Side-chain substitutions in a minibinder against a Pyrobaculum CBS-domain protein

The target, from a Pyrobaculum signal-transduction protein containing cAMP-binding and CBS domains, has the sequence: MKVKSLASTPAVTAPPETPIREIAAIMVRRRIGLVVLTRSEELVGVISERDIVRAVAQDIDMAKPAETIATRHVVTIDAEADIKEAVALFRRHNIRHLVVVNKGQIYGVLSIRDLVREKELLAGLEEYATVQADALWIVGD

The starting design, a minibinder of 66 residues, has the sequence: SSNLTPEERERFEKIAKVFKKLFKKAKENPEDELSVDDILAIGLAVIMSEFGDNEELFKEFEKLAQ

The two are predicted to dock like this:
């Protein structure tokens, strides 16, 4: 199965100067776990829910620009890649989201949650849906 | 076995039970849209999401596809 079949499109983006508090508000409003930071359509970093939780735990001022806590080493995957490659990247880098690119452009975001969105798989994973809901609100490890 | 709490072990076993059924279905139906390899990839992503980077647990889960 190809990454593009499961990716969330378009990627939700924000300027790197956007306050951390506003990034969190975007995540709640859009029901997403990752915001891509762009400057002039160029990828400069990402912010995850995990990054915000860490910033809160470190008592970082939520009025600071998102770029101050952003992940700069962004892991990407081609939209035409197989989902097995996406899983390998999630494991290798200990991450829960990938920026999906197509023809050198930001296409979307693939999350571990997106892998479970397959309708017949979700029907078979009744107990898993409960576990995934818990995982979305708990910082793992 | 891995260094899971009793609650984590119980959750792992519930996930494993669901995926055992999915692996069996996929092996019996090779023309289905989701292959054994697709289901394995999804399952490993689920295990990583729930339990973090735990190579012993990944190996334990991979055996379910065999």
């Amino acid at each position: 199965m190809k990454v593009k079949s499961l990716a969330s499109t378009p990627a939700v983006t924000a300027p790197p100067e956007t306050p951390i508090r506003e990034i969190a508000a975007i995540m709640v409003r859009r029901r997403i776990g990752l915001v891509v930071l762009t400057r002039s359509e160029e990828l400069v970093g990402v912010i995850s829910e995990r990054d915000i939780v860490r910033a809160v735990a470190q008592d970082i001022d939520m009025a600071k620009p998102a770029e101050t806590i952003a992940t700069r080493h962004v892991v990407t995957i081609d939209a035409e890649a197989d989902i097995k490659e996406a899983v390998a990247l999630f494991r290798r880098h200990n991450i829960r989201h990938l920026v999906v690119v197509n023809k050198g452009q930001i296409y979307g975001v693939l999350s571990i949650r997106d892998l479970v969105r397959e309708k017949e798989l979700l029907a078979g994973l009744e107990e898993y849906a409960t576990v995934q809901a818990d995982a979305l609100w708990i910082v793992g490890d | 076995s891995s260094n899971l709490t009793p609650e984590e072990r119980e959750r792992f076993e519930k996930i494993a039970k669901v995926f055992k059924k999915l692996f069996k279905k996929a092996k019996e139906n090779p023309e289905d849209e989701l292959s054994v390899d697709d289901i394995l990839a999804i399952g490993l992503a689920v295990i990583m999401s729930e339990f973090g980077d735990n190579e012993e647990l990944f190996k334990e889960f991979e055996k379910l596809a065999q």

The site is largely helical. It combines nonpolar target residues, including Ile83, Val87, Ile112, Leu115, Leu121 and Leu125, with charged ones such as Lys84 and Arg91. The binder lays its second helix across this surface, flanked by its first and third. All structures and changes in binding described here are computed, not measured. Each mutant is built on, and compared with, the best design so far, called the baseline.

The first mutant combines A45R and F58D. In the binder, Ala45 of the second helix rests on target Ile112, and Phe58 of the third lies against target Arg91. This variant should bind less tightly than the baseline. No reliable pose emerges. A long, charged arginine may suit the nonpolar surface poorly, but the loss of the aromatic ring could also be responsible.

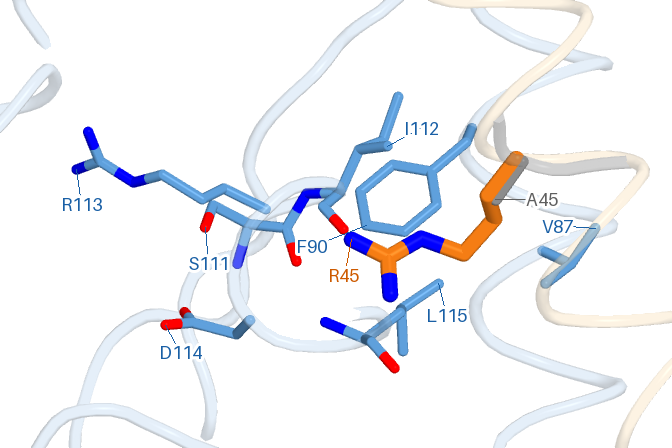
A45R overlaid on the baseline pose near target Val87, Ile112 and Leu115, with the old side chain gray, the new one orange and target residues blue. The close-ups each come from a single predicted structure, whose polar contacts are dashed; the text follows the consensus of the predictions, so the two can differ.

Next come V18P and S49I. Binder Val18, in the first helix, touches target Leu125, while Ser49, in the second, meets Ile112 and hydrogen-bonds through its backbone to Arg96. Predicted binding goes up, and the pair enters the baseline. The pose shifts: Pro18 touches target Leu125 and Val131, and Ile49 sits on Ile112 without the hydrogen bond. Isoleucine plausibly suits this nonpolar neighbor better than serine, although the two substitutions cannot be credited separately.

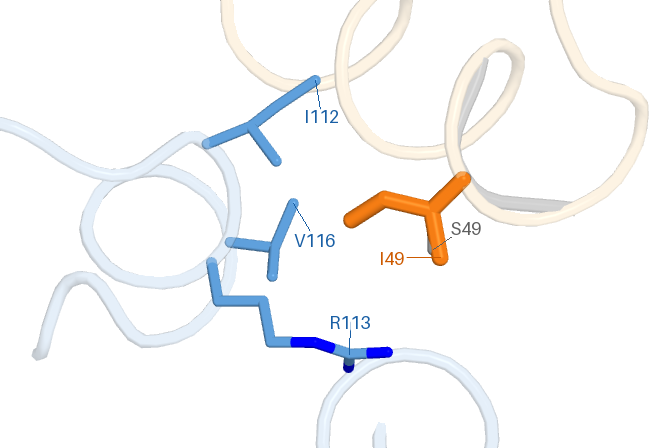
S49I beside target Ile112, Arg113 and Val116, with the old binder overlaid on the new pose.

L22K and A45M alter binder Leu22, which lies against target Gly124, Leu125 and Tyr128, and Ala45, now touching Ile112 and Leu115. With both made, binding is likely to be far poorer. The complex has no dependable model. Lysine brings charge to a nonpolar contact and methionine adds bulk at a close one, so either could be at fault.

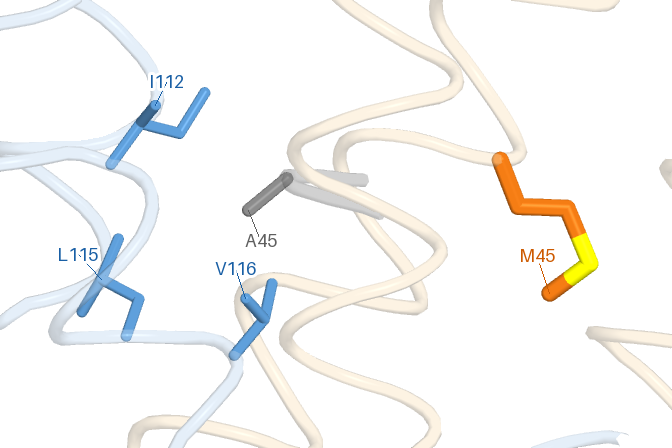
A45M overlaid on the baseline pose near target Ile112, Leu115 and Val116.

A41W and F58E replace binder Ala41, on the second helix against target Ile83, and Phe58, against Arg91. The pair greatly weakens predicted binding. The binder cannot be placed with confidence. Tryptophan may be too large for the space, and any attraction between glutamate and Arg91 fails to rescue the combination.

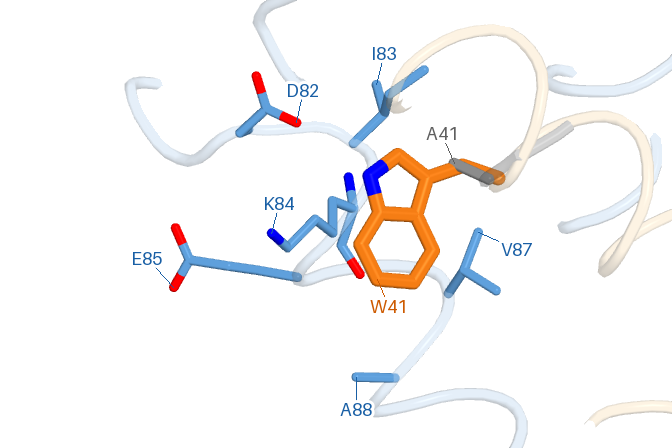
A41W overlaid on the baseline pose near target Ile83, Lys84 and Val87.

M48Q changes a second-helix methionine that nestles among target Phe90, Arg91, Asn94 and Ile112. The variant should bind far less tightly than the baseline. Its position on the target becomes uncertain. Since glutamine is similar in length, the likely problem is a polar amide where a flexible, nonpolar side chain covered Phe90 and Ile112.

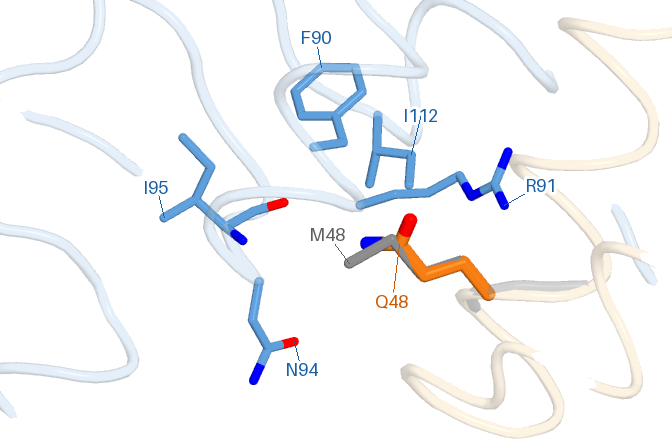
M48Q overlaid on the baseline pose near target Phe90, Arg91, Asn94 and Ile112.

K25P and E55R affect binder Lys25, which grazes target Glu127 and Tyr128, and Glu55, which forms a salt bridge with Arg91. Computed binding falls sharply. No convincing complex results. Proline may disturb the first helix, while the charge reversal would set one arginine against another.

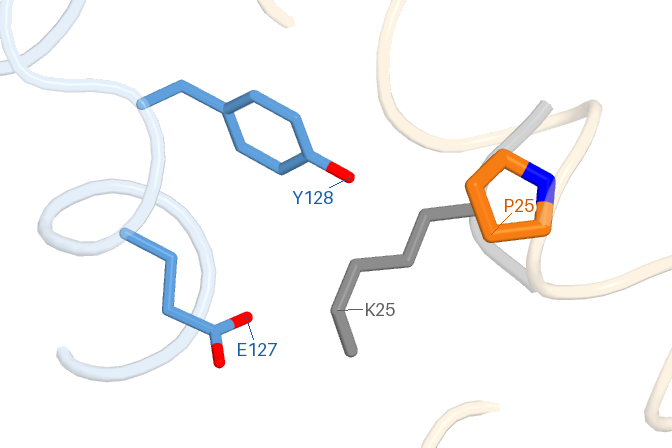
K25P overlaid on the baseline pose near target Glu127 and Tyr128.

In the mutant with I15L and A45P, the original binder residues are Ile15, on target Ile138, and Ala45, on Ile112 and Leu115. Binding is likely to be much poorer. The pose is again unresolved. Proline lacks the backbone hydrogen needed within a helix, which makes it the more natural suspect, though the leucine is not tested alone.

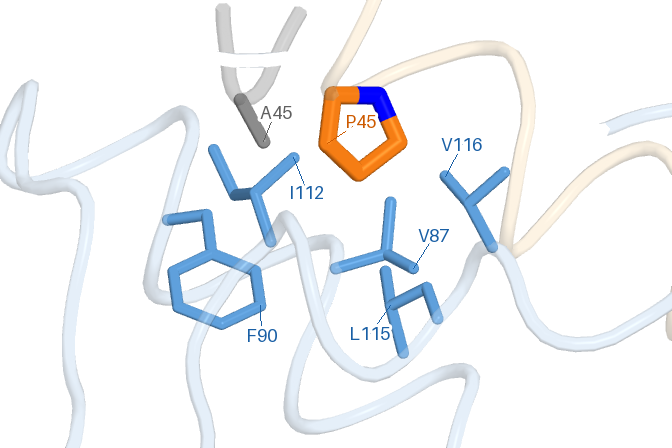
A45P with target Val87, Ile112, Leu115 and Val116.

D53N acts on the loop after the binder's second helix, where Asp53 only brushes target Arg91. It greatly improves predicted binding and is carried forward. Asn53 rests on target Asn94 and hydrogen-bonds both to that residue and to the backbone of Arg91. An amide can donate hydrogen bonds, as a charged carboxylate cannot, which probably explains a gain that comes despite a few contacts lost elsewhere.

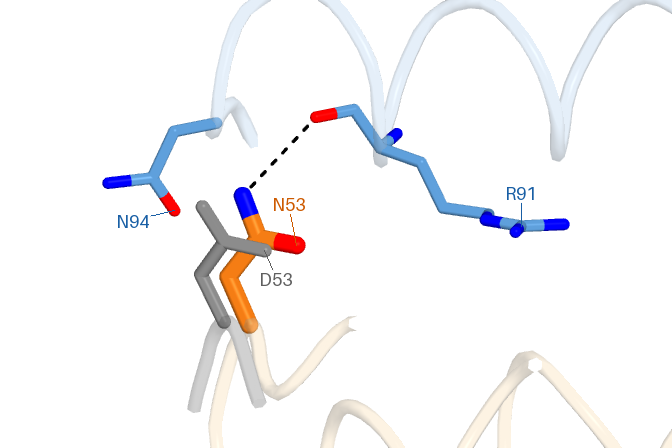
D53N with target Arg91 and Asn94.

E50R reverses the charge of a second-helix glutamate that has no lasting contact with the target. The variant should bind much less tightly than the baseline. It yields no trustworthy pose, and the contacts do not explain why.

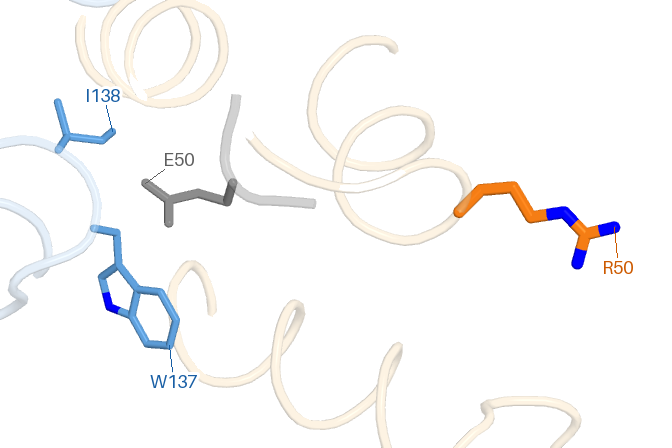
E50R overlaid on the baseline pose near target Trp137 and Ile138.

I42W enlarges a second-helix residue that leans on target Leu121. Predicted binding goes down. Trp42 nevertheless reaches target Val116, Leu121, Leu122 and Leu125. Touching more residues need not mean fitting better, and the rigid ring may be awkward to accommodate here.

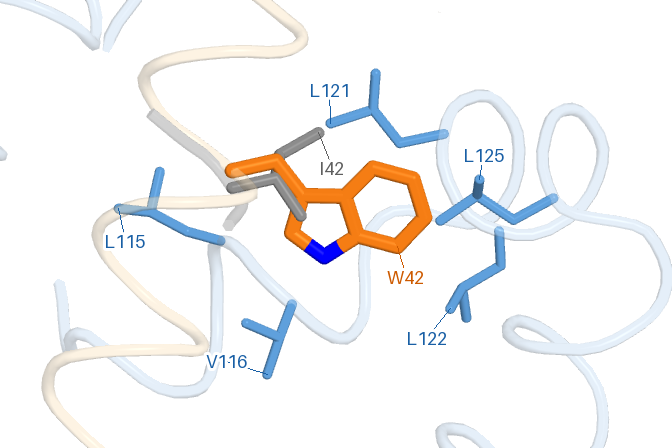
I42W among target Val116, Leu121, Leu122 and Leu125.

A45V and E50Y revisit binder Ala45, on target Ile112 and Leu115, and the unengaged Glu50. Together they are likely to make binding far poorer. In a shifted pose, Val45 meets target Val87 instead, while Tyr50 touches Asp134 and Ile138 and hydrogen-bonds to the backbone of Ala135. Binder Leu44 and Val46 lose their contacts with target Val87 and Val116. Even modest bulk at position 45 may unseat the helix, but the tyrosine could also move it.

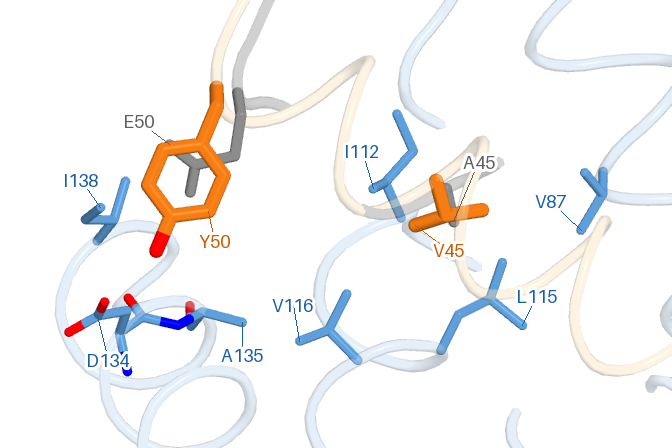
A45V and E50Y with target Val87, Ile112, Asp134 and Ile138.

E33V and F58L replace binder Glu33, a loop residue with no persistent contact, and Phe58, on target Arg91. The pair improves predicted binding and joins the baseline. Val33 and its neighbor Leu34 now lie against target Glu120, Leu58 keeps the Arg91 contact, and Met48 regains one. Removing a negative charge may let the loop approach the acidic Glu118 and Glu120, though the leucine's share of the gain is unknown.

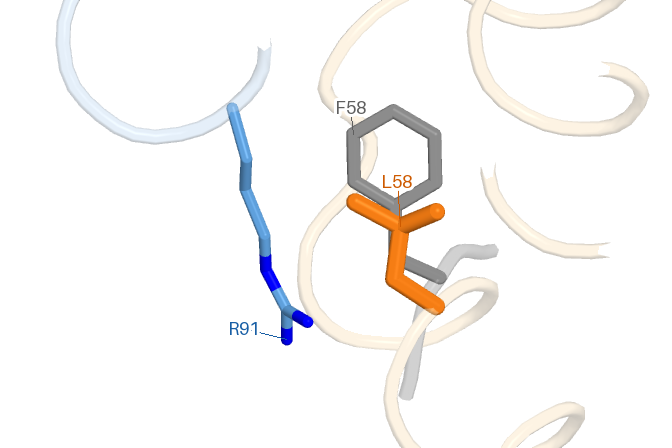
F58L with target Arg91.

L58W puts a large ring in place of the binder leucine on target Arg91. This variant should bind less tightly than the baseline. Trp58 touches both Val87 and Arg91, but binder Glu55 and Glu62 lose their salt bridges to that arginine. The added nonpolar contact apparently does not repay the lost charge pairs.

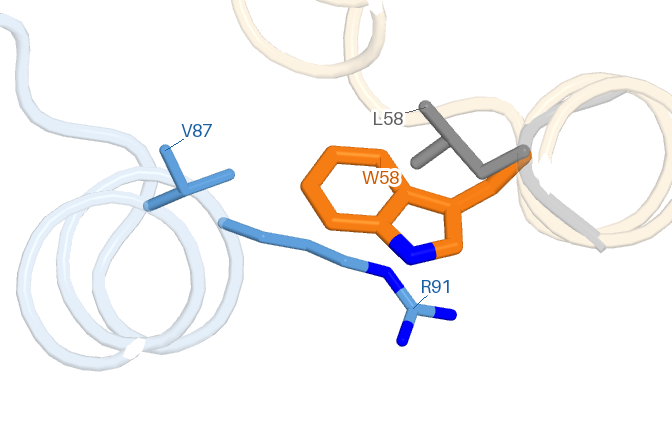
L58W with target Val87 and Arg91.

A41I lengthens and branches the binder alanine facing target Ile83. Computed binding drops steeply. Ile41 touches Ile83 and Lys84, but binder Asp38 loses its hydrogen bond to the backbone of target Met1, and Val33 and Leu34 leave Glu120. The extra bulk seems to disturb how this end of the helix sits.

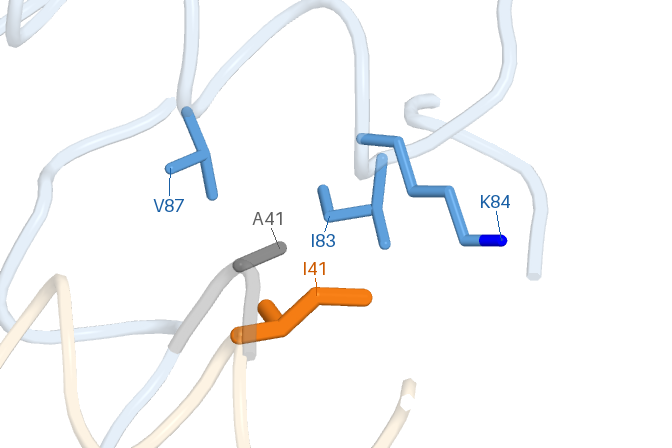
A41I with target Ile83, Lys84 and Val87.

F19N exchanges the first-helix phenylalanine on target Leu121 for a small polar residue. Binding is likely to be far poorer. Asn19 makes no stable contact, the pose moves, and binder Leu22 comes off target Leu125. The ring probably helps hold the first helix against this leucine-rich patch, and may support the binder's own fold.

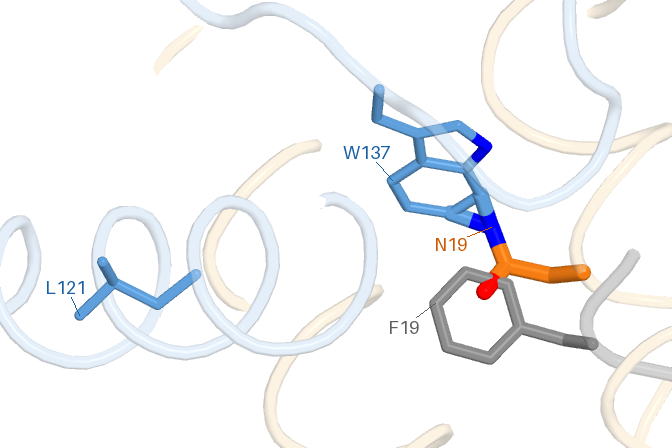
F19N with target Leu121 and Trp137.

A41L tries another aliphatic side chain at the binder alanine next to target Ile83. It strongly weakens predicted binding. Leu41 lies on Lys84 and Val87 instead, binder Asp37 loses its salt bridge to Lys84, and Asp38 again parts from Met1. Taken with the isoleucine and tryptophan mutants, this suggests that size is the constraint.

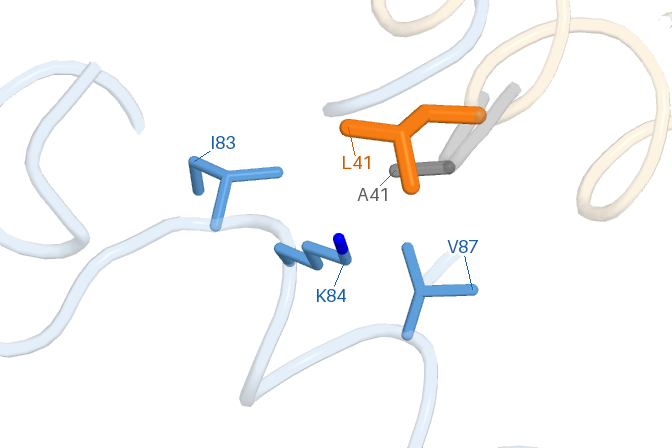
A41L with target Ile83, Lys84 and Val87.

K59E reverses a third-helix charge that only skims target Arg91. The variant should bind about as well as the baseline, which is retained. Glu59 stays just as marginal, and is presumably too peripheral for the opposite charge to help.

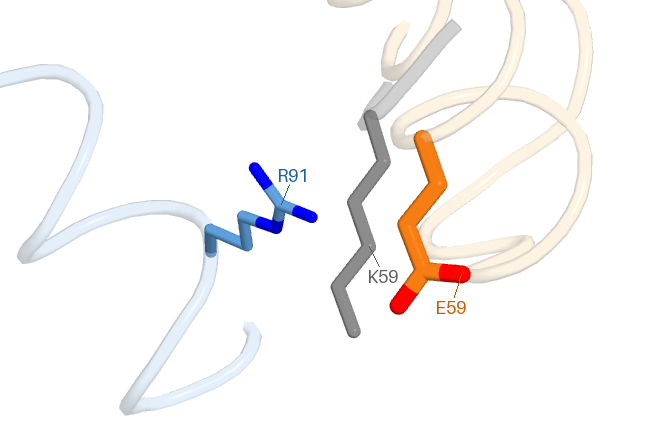
K59E with target Arg91.

L44R replaces the second-helix leucine covering target Val87. Predicted binding is down by a wide margin. No credible pose is found. Arginine would remove a nonpolar contact and bring positive charge near target Arg91, both plausible costs.

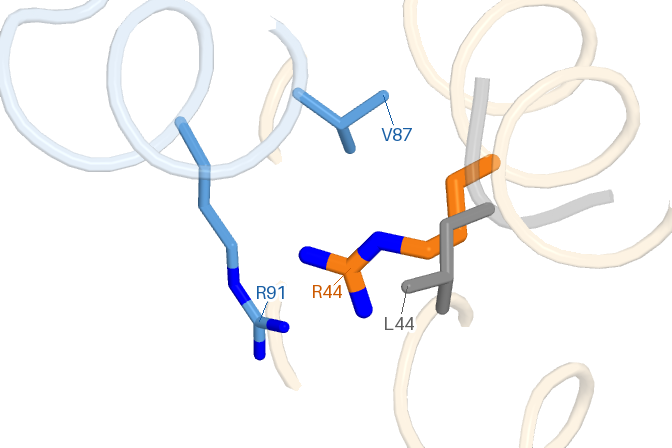
L44R overlaid on the baseline pose near target Val87 and Arg91.

K25A and L34M alter binder Lys25, now without a regular partner, and loop residue Leu34, which rests on target Glu120 and Leu121. With these substitutions, binding is likely to be poorer. Ala25 remains unengaged, Met34 only grazes target Met1, and Val33 loses Glu120. The loop's lost contacts are the likelier cause, although neither change is isolated.

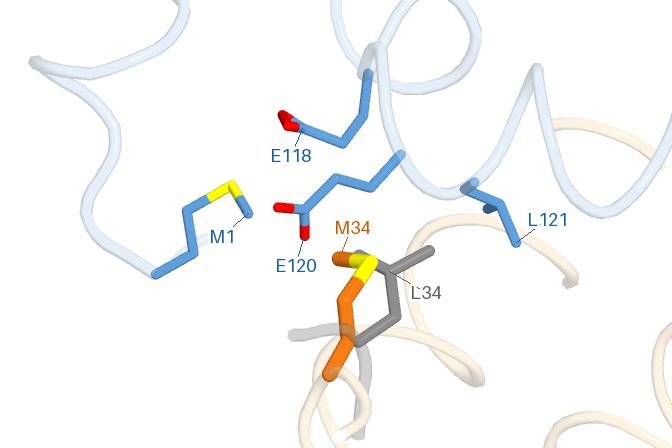
L34M with target Met1, Glu118, Glu120 and Leu121.

The best design overall carries V18P, E33V, S49I, D53N and F58L. It has a confidently modelled interface and is predicted to bind far better than the starting design.

Its sequence is: SSNLTPEERERFEKIAKPFKKLFKKAKENPEDVLSVDDILAIGLAVIMIEFGNNEELLKEFEKLAQ

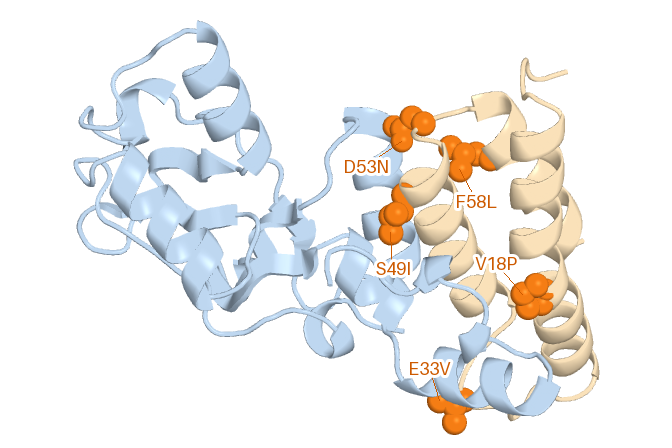
The whole final complex, with the target pale blue, the binder pale orange and side chains that differ from the start as orange spheres.

Against this target, the predictions favor a closely seated second helix with nonpolar side chains of the appropriate size. Binder Leu44 covers target Val87, Met48 covers Phe90 and Ile112, and Ile49 reaches Ile112, Arg113, Val116 and Val139. Position 41, against target Ile83, is best kept as alanine. The same appears true of position 45, against Ile112 and Leu115, although it is only ever changed alongside another residue. Binder Phe19, Leu22, Leu34 and Ile42 supply nonpolar contacts around target Leu121 and Leu125, with an uncharged Val33 beside Glu120.

At the edges, the models favor specific polar partners: binder Asn53 donating a hydrogen bond to the backbone of target Arg91, Glu55 and Glu62 pairing with its side chain alongside Leu58, Asp37 pairing with Lys84, and Asp38 bonding to the backbone of Met1. They disfavor added bulk at binder position 41, tryptophan at 42 or 58, polar or charged residues at 19, 44 and 48, and, for reasons the contacts leave unclear, arginine at 50. Several mutants gain contacts yet lose predicted binding, so a new contact is worth having chiefly when it leaves this arrangement intact.